# A nanobody against an Actinomycetota methyltransferase family protein

How does a binder cover exposed nonpolar side chains while accommodating the charged and polar groups around them? That is the problem posed by this site, formed from helices, a strand and loops on a methyltransferase family protein from Actinomycetota. All structures here are computed, and the outcomes are assessments of their interfaces rather than measurements.

Target sequence: MNRRQSYVRRIRSSIAANLQVASGAVKPPVLNTELRRRVGGLWDEMGQIQIDFLIDHGLEPSSYFLDFGCGVMRAGRHIVRYLDEGHYCGVDIDESMIIGGAAQLTEDKLSSKNARLRVSREIDVNFGNPFDFAIAQSVFTHLPINTIWHCLSNISEVLAPDGVFYATFFRGPEGAERFAPIQQPCLEGRVSVRTFADENPYHYSPMDFARMCENLPLEIEDIGDWGHPRGQQMMAFKRT

Starting nanobody: EVQLVESGGGLVQAGGSLRLSCVASGINLYQNIIAWYRQPPGNERDWVATIFQESTLYADSVKGRFTVSRDNAKNTLYLQMNSLEPEDTATYYCWDFNNDIWGQGTLVTVSS

The two are predicted to dock like this:
Amino acid sequence: MNRRQSYVRRIRSSIAANLQVASGAVKPPVLNTELRRRVGGLWDEMGQIQIDFLIDHGLEPSSYFLDFGCGVMRAGRHIVRYLDEGHYCGVDIDESMIIGGAAQLTEDKLSSKNARLRVSREIDVNFGNPFDFAIAQSVFTHLPINTIWHCLSNISEVLAPDGVFYATFFRGPEGAERFAPIQQPCLEGRVSVRTFADENPYHYSPMDFARMCENLPLEIEDIGDWGHPRGQQMMAFKRT
Amino acid sequence: EVQLVESGGGLVQAGGSLRLSCVASGINLYQNIIAWYRQPPGNERDWVATIFQESTLYADSVKGRFTVSRDNAKNTLYLQMNSLEPEDTATYYCWDFNNDIWGQGTLVTVSS
């Protein structure tokens, strides 16, 4: 017998014991939160930075909040915990992200917060209520300009008066230098991200966002550095 | 008391359709993660579909043939099964992930 066969059998036995349910049924992969906890621990720092930023900028438990690109709720669960019941809305493009996120909230004993989570493949963010705040963290870094423009247009329609949409981005220059890859700055001990003007992950200038907003009811504010471990900066879009 | 009760099973010819119901009490089906499983004769339970709020996910073997829906006023979950095959023969269960509660199951038999 080789050590690999013994090792695999021990791992399977441990997983079964840790995931044992009263009925004995095997959970679908999207509901297996144990694997997410191991990986998710690397993201808990970002979740705390995000909620602290939002509170510092006026988020209250009574605020209505949109999390655009909520993923499996690694960061979003901190916002859910802070907000009043039914005040968190999240969207992602993938059902497995939404259902996996709901499982994460259940395991964190946050189901009573009644977070509203939905798949949005067509950038539909309408939950039937306006939002006081919205965020897109690490979303625009993967989107080309026309898709970002569409997102801004749709989000502007669901923001409350004076509502604010926050989006992270990698900063790039306005001139011809934008077409060279950029090794983005990052916090000590982190691996920096290499970004591009014309392929994922993208960098953008604040003027790019200003141009997108010329015919939208949004005013921009370049917040800049907000402590992101991998050097993403923050842009604010305020409903006018 | 949390309870799930499946119904609507029966005998159906291959190519036919059947709609199963899962009536819930003691929980809000919209707020919980609910799944359909099936257990073919002599086999382990297989995952069929999961629903949470407006989101659904299906096993590859049933995609395009089965649809999960919910009636919130009746607190009832449905599994619409179309283009049934003999391999779909099983006892079908609904399962509440949040409370780890199973229904009693309803038998579906698909004849060739």

Residues are numbered sequentially along each chain, not by an antibody scheme. Each step makes substitutions in the template, the best design so far, and is compared with it.

## CDR2 and CDR3

Q: Step 1 makes S55G/F97E in the starting nanobody. What happens?

A: The pair is predicted to be very harmful. In the template, S55 rests against target E95, I98 and I99, and F97 against target K27, L31, A103 and T106. The variant has no reliable pose. Removing one side chain and putting a charge beside nonpolar surface could each contribute. The template stays.

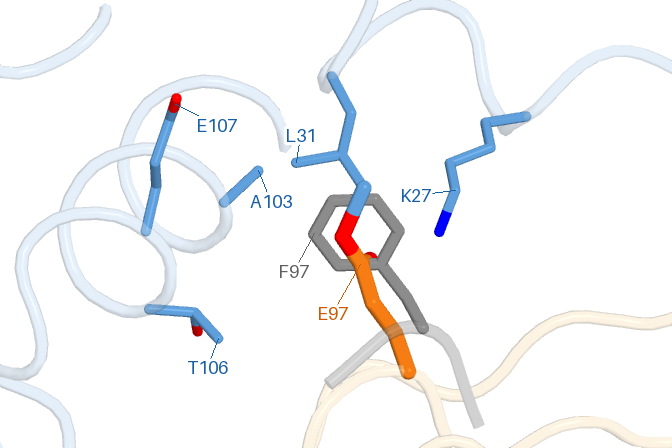
F97E near target K27, L31, A103 and T106, with the old side chain gray, the new one orange and target residues blue. Each close-up shows one of several predicted models, with close polar atoms joined by dashes; the text counts only contacts that most of the models share.

Q: How does step 2, E54R/D100E, fare?

A: It is expected to hurt badly and is dropped. Neither original residue touches the target consistently, yet the variant cannot be placed with confidence. The contacts do not explain this.

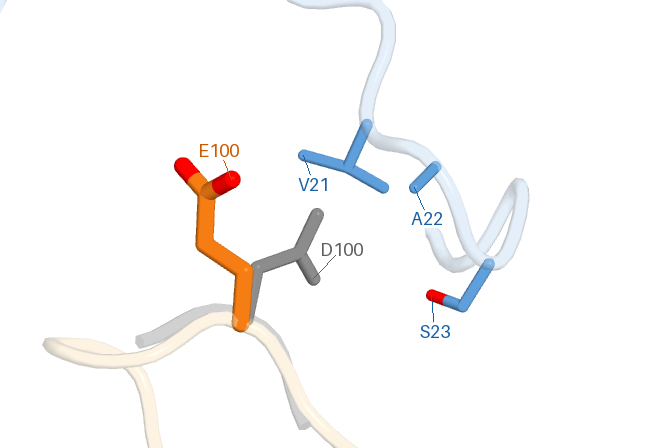
D100E overlaid on the template's pose, near target V21, A22 and S23.

Q: What follows from S55G/D100M in step 3?

A: This variant is predicted to bind much more weakly, so the template stands. No dependable pose emerges. Binder D100 has no steady contact to lose, whereas glycine removes the side chain facing target I98 and I99 and may loosen CDR2.

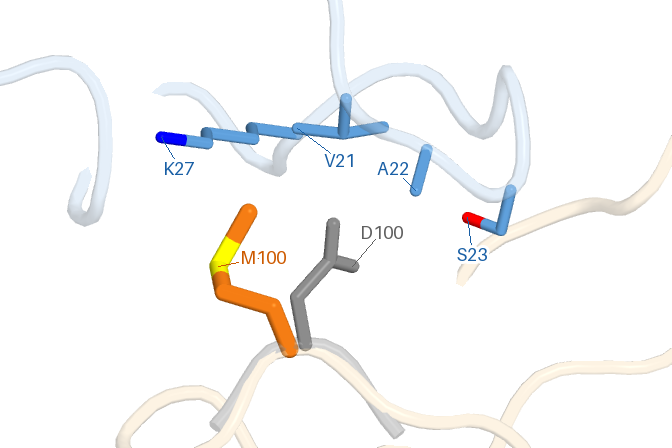
D100M overlaid on the template's pose, near target A22, S23 and K27.

Q: Step 4 tries T50I/F52Q. What is the effect?

A: The result is a far poorer predicted binder, and it is discarded. Binder T50 meets target I99, while F52 lies against target I98, A102 and L117. The variant's placement is uncertain. Polar glutamine is probably a poor replacement for a ring on this greasy patch, though isoleucine may share the blame.

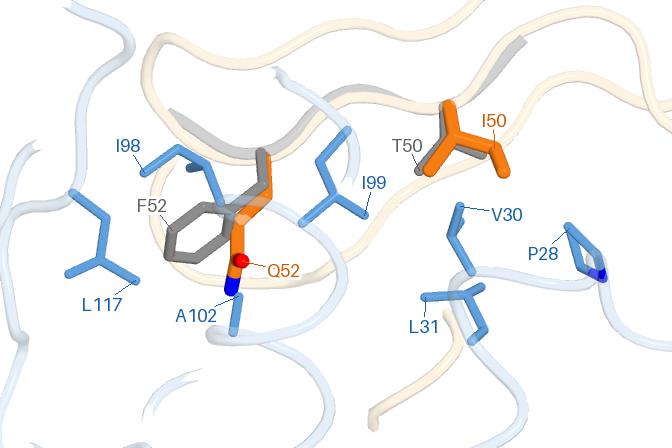
T50I/F52Q overlaid on the template's pose, near target I98, I99, A102 and L117.

Q: What does S55E/T56I do in step 5?

A: It is predicted to be strongly harmful and is not kept. Binder T56 only grazes target E95 and I99, while S55 packs against both. With no trustworthy new pose, repulsion between the introduced glutamate and target E95 is only a plausible explanation.

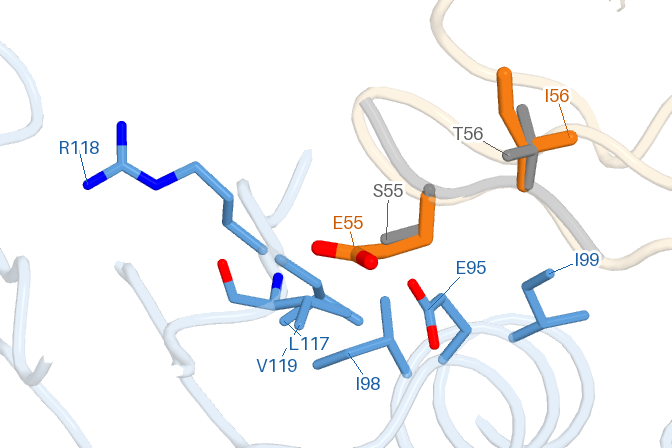
S55E/T56I overlaid on the template's pose, near target E95, I98 and I99.

Q: And step 6, S55G/D100N?

A: The pair is expected to hurt greatly, leaving the template unchanged. Again the pose is unresolved. S55G has now fared badly with three different partners, which suggests that the target's I98 and I99 need a side chain to cover them, although glycine is never tested alone.

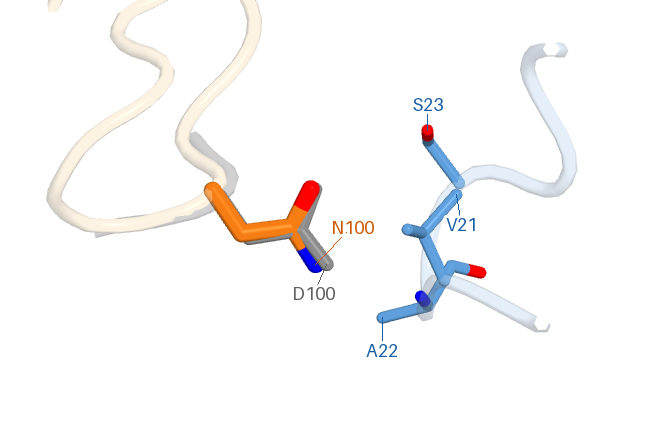
D100N overlaid on the template's pose, near target V21, A22 and S23.

## CDR1 and the neighboring loops

Q: Step 7 introduces I33L/E54D. How does it compare?

A: It is predicted to bind more tightly and becomes the template. Binder L33 keeps isoleucine's contacts with target A102 and A103 but leaves target L31. Binder D54, like the glutamate before it, makes no steady contact. The pose shifts, separating binder S55 from target I99 and binder F97 from target L31. Leucine's different branching may seat the nanobody better, but these contacts do not account for the gain.

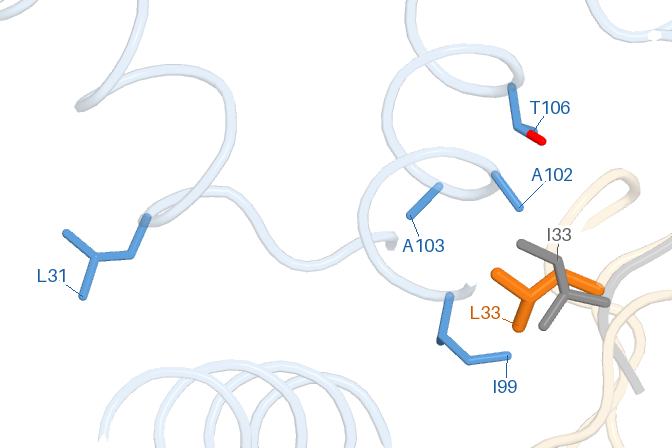
I33L near target L31, A102 and A103.

Q: What comes of S55D/W95Y in step 8?

A: This is a much poorer predicted binder, so the step 7 template remains. There, S55 touches target I98, and W95 brushes target L19, A22, V26 and K27. The variant finds no convincing pose. Aspartate may be unwelcome beside the target's nonpolar I98 and acidic E95, though the smaller ring could also matter.

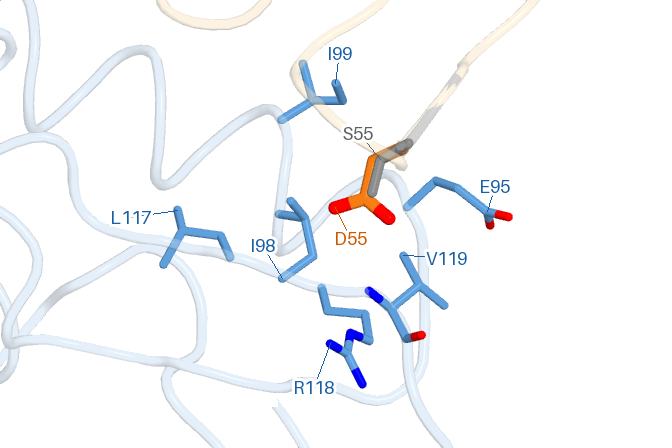
S55D overlaid on the template's pose, near target E95, I98 and I99.

Q: Step 9 makes F97A/N98D. What is the outcome?

A: The pair is predicted to be helpful and is carried forward. Binder F97 covers target P28, A103, T106 and E107, whereas alanine only skims T106. Binder D98 keeps asparagine's hydrogen bond to target S111 and its packing on T106, while adding a hydrogen bond to T106 and packing on S111. A carboxylate accepts hydrogen bonds well from hydroxyls, which may explain the gain. The ring is dispensable in this pairing, so its loss alone may not explain step 1.

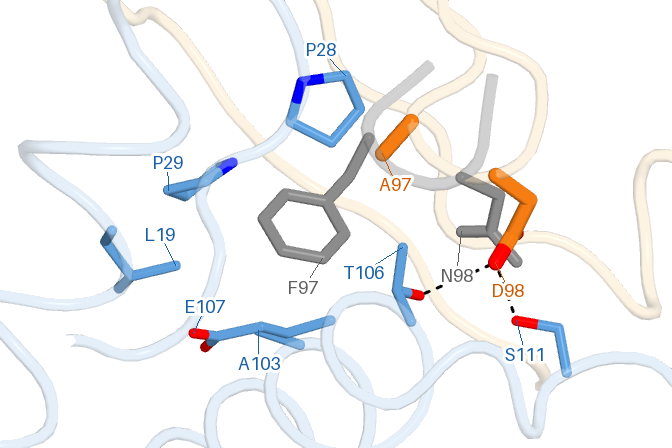
F97A/N98D near target P28, T106, E107 and S111.

## CDR2 beside the target's strand

Q: How does T50I/Q53W perform in step 10?

A: It is predicted to bind far more weakly and is set aside. Binder T50 contacts target I99, and Q53 hydrogen-bonds to the backbone of target A115 and L117. No reliable pose remains. Tryptophan cannot both donate and accept as an amide does, but T50I, also present in step 4, is a suspect too.

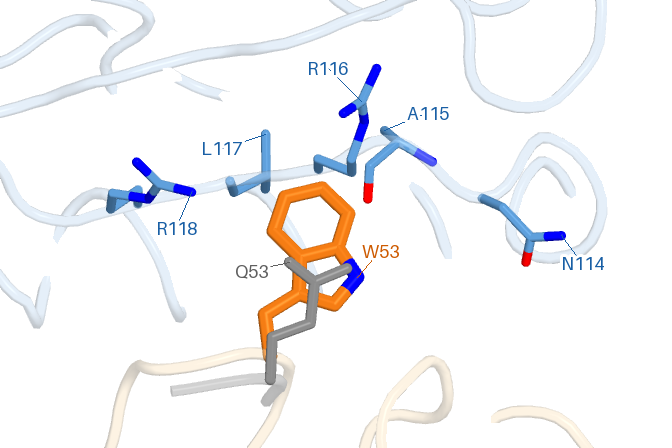
Q53W overlaid on the template's pose, near target A115, R116 and L117.

Q: What about Q53H/D54E in step 11?

A: It is expected to hurt considerably, and the step 9 template holds. Binder H53 makes only glancing contact with target A115 and L117, losing glutamine's backbone hydrogen bonds. The restored E54 gains just a faint touch on target E95. The lost bonds are the likelier cause, suggesting that glutamine's reach and geometry matter.

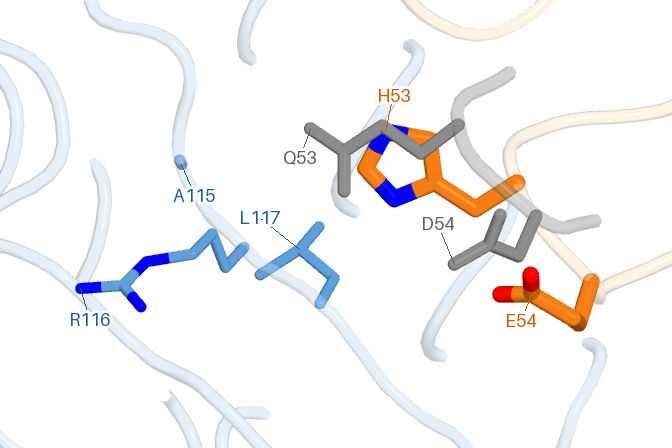
Q53H/D54E near target A115, R116 and L117.

## CDR2 along the target's helix

Q: Step 12 combines L33I/S55R. What results?

A: The combination is predicted to be very harmful and is rejected. In the template, L33 sits on target A102 and A103, and S55 on target E95, I98 and I99. The variant has no credible pose. Arginine could in principle pair with target E95 but may be too bulky, and undoing I33L may add to the cost.

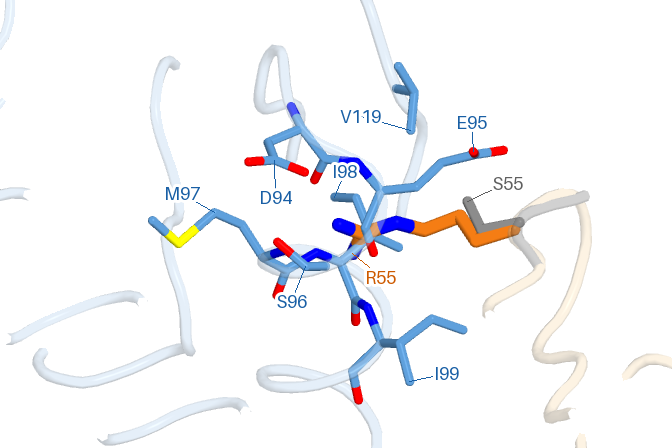
S55R overlaid on the template's pose, near target E95, I98 and I99.

Q: What is the effect of T50S/S55H in step 13?

A: The variant is a far poorer predicted binder and is not adopted. Both original residues touch target I99, and the new pose is uncertain. Serine lacks threonine's methyl group, while histidine brings a polar ring to a largely nonpolar spot. Either could spoil the fit.

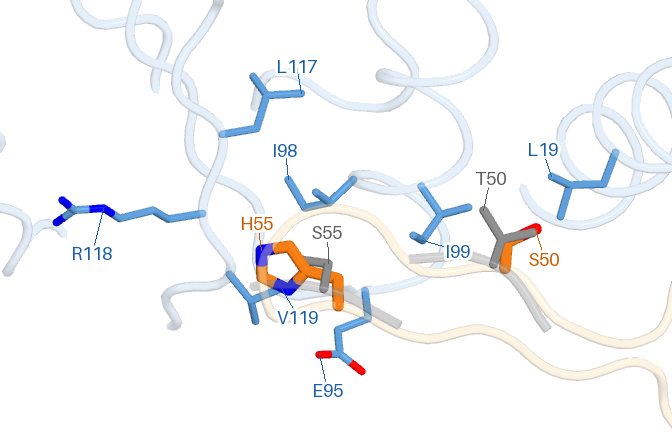
T50S/S55H near target E95, I98 and I99.

Q: Step 14 tries S55V/D100H. How does it fare?

A: It is expected to help and becomes the new template. Binder V55 keeps serine's contacts with target E95, I98 and I99 and also reaches target V119. Binder H100 has no steady contact, where aspartate grazed target P28.

Elsewhere, binder Q31 gains a hydrogen bond to target N114, binder Y37 gains one to the backbone of target L19, and binder W47 settles against target A16. Binder D98 loses its bond to target T106 and its packing on S111. A compact nonpolar valine plausibly suits its surroundings, though its effect cannot be separated from histidine's.

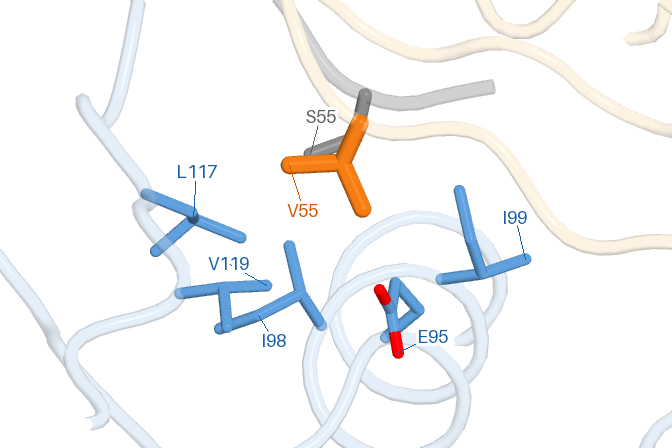
S55V near target E95, I98, I99 and V119.

Q: What does V55I/T56K do in step 15?

A: It is predicted to bind much more weakly, so the step 14 template stays. Binder I55 keeps valine's contacts and adds target L117 and R118. Binder K56, like threonine, hardly touches target E95. More contact need not mean a better fit: isoleucine may crowd the strand, or lysine may disturb the loop.

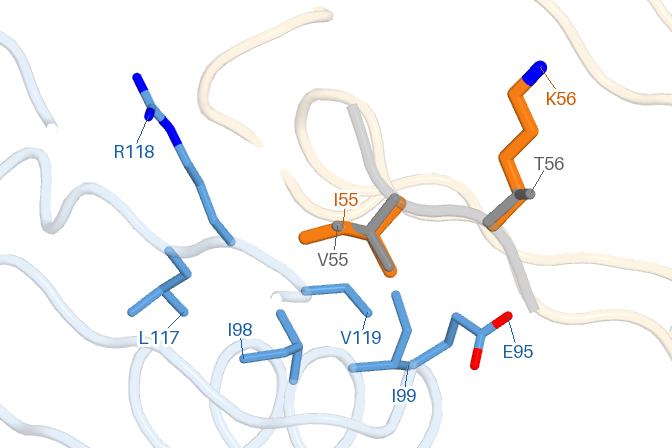
V55I/T56K near target E95, L117, R118 and V119.

## Contacts across the three CDRs

Q: How does Q31N/W95V compare in step 16?

A: The pair is predicted to be highly harmful and is dropped. Binder Q31 packs against and hydrogen-bonds to target N114, while binder W95 rests on target A22 and S23. The variant cannot be positioned reliably. Both side chains become shorter and may no longer reach their partners.

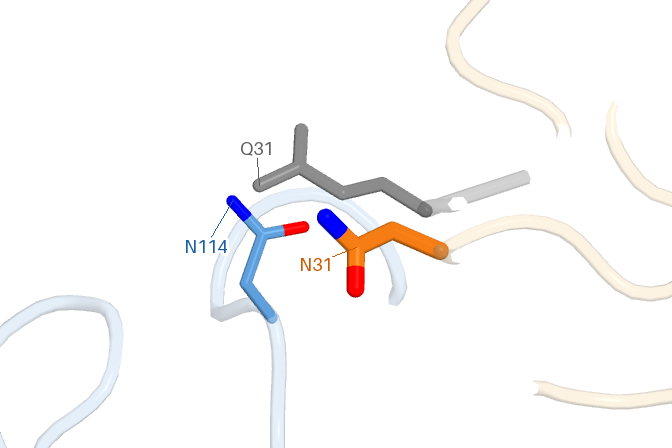
Q31N near target N114.

Q: Step 17 makes F52M/L57D. What happens?

A: It is expected to hurt severely, and the template is retained. Binder F52 covers target A102 and L117, and L57 lies along target E95, S96 and I99. No secure pose is found. Methionine lacks the rigid ring, and aspartate would put a negative charge near target E95, so either may be responsible.

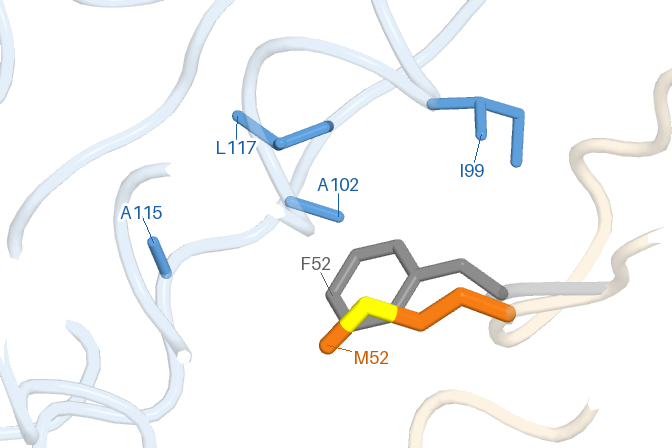
F52M overlaid on the template's pose, near target A102 and L117.

## What this target wants

The best design is that of step 14, carrying I33L/E54D/S55V/F97A/N98D/D100H. It is a far better predicted binder than the start, with a confidently modelled interface.

Final nanobody: EVQLVESGGGLVQAGGSLRLSCVASGINLYQNLIAWYRQPPGNERDWVATIFQDVTLYADSVKGRFTVSRDNAKNTLYLQMNSLEPEDTATYYCWDADNHIWGQGTLVTVSS

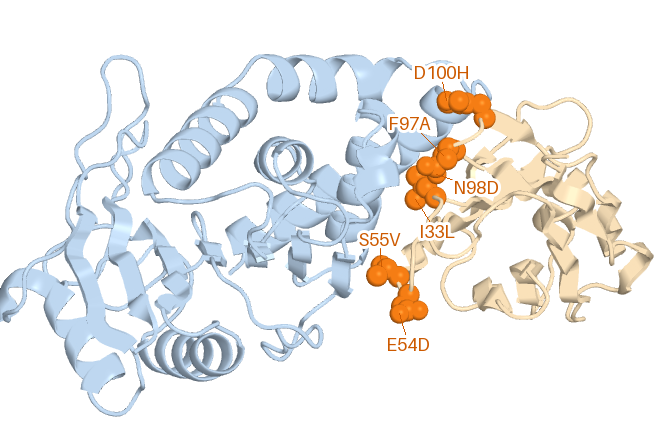
The final complex, with the target pale blue, the binder pale orange and side chains that differ from the start as orange spheres.

Because substitutions come in pairs, preferences at single positions are inferences. The predictions favor close-fitting, largely nonpolar cover for the target's I98, I99, A102, A103, L117 and V119, supplied by binder L33, T50, F52, V55 and L57. At binder position 55 they favor valine, while every variant with glycine, a charged residue, histidine or isoleucine there fares worse.

Around that core, they favor well-placed hydrogen bonds: binder Q53 to the backbone of target A115 and L117, binder Q31 to target N114, and binder D98, beside a small A97, to target S111. The binder's aromatic Y37, W47, W95 and W102 cover the target helix from A16 to S23. Binder K63 lies near the like-charged target R12, a possible liability that no step tests.

The predictions argue against placing acids at binder positions 55 and 57 near target E95, replacing F52 or W95 with smaller side chains, and giving up the glutamines that reach the target's loop and strand.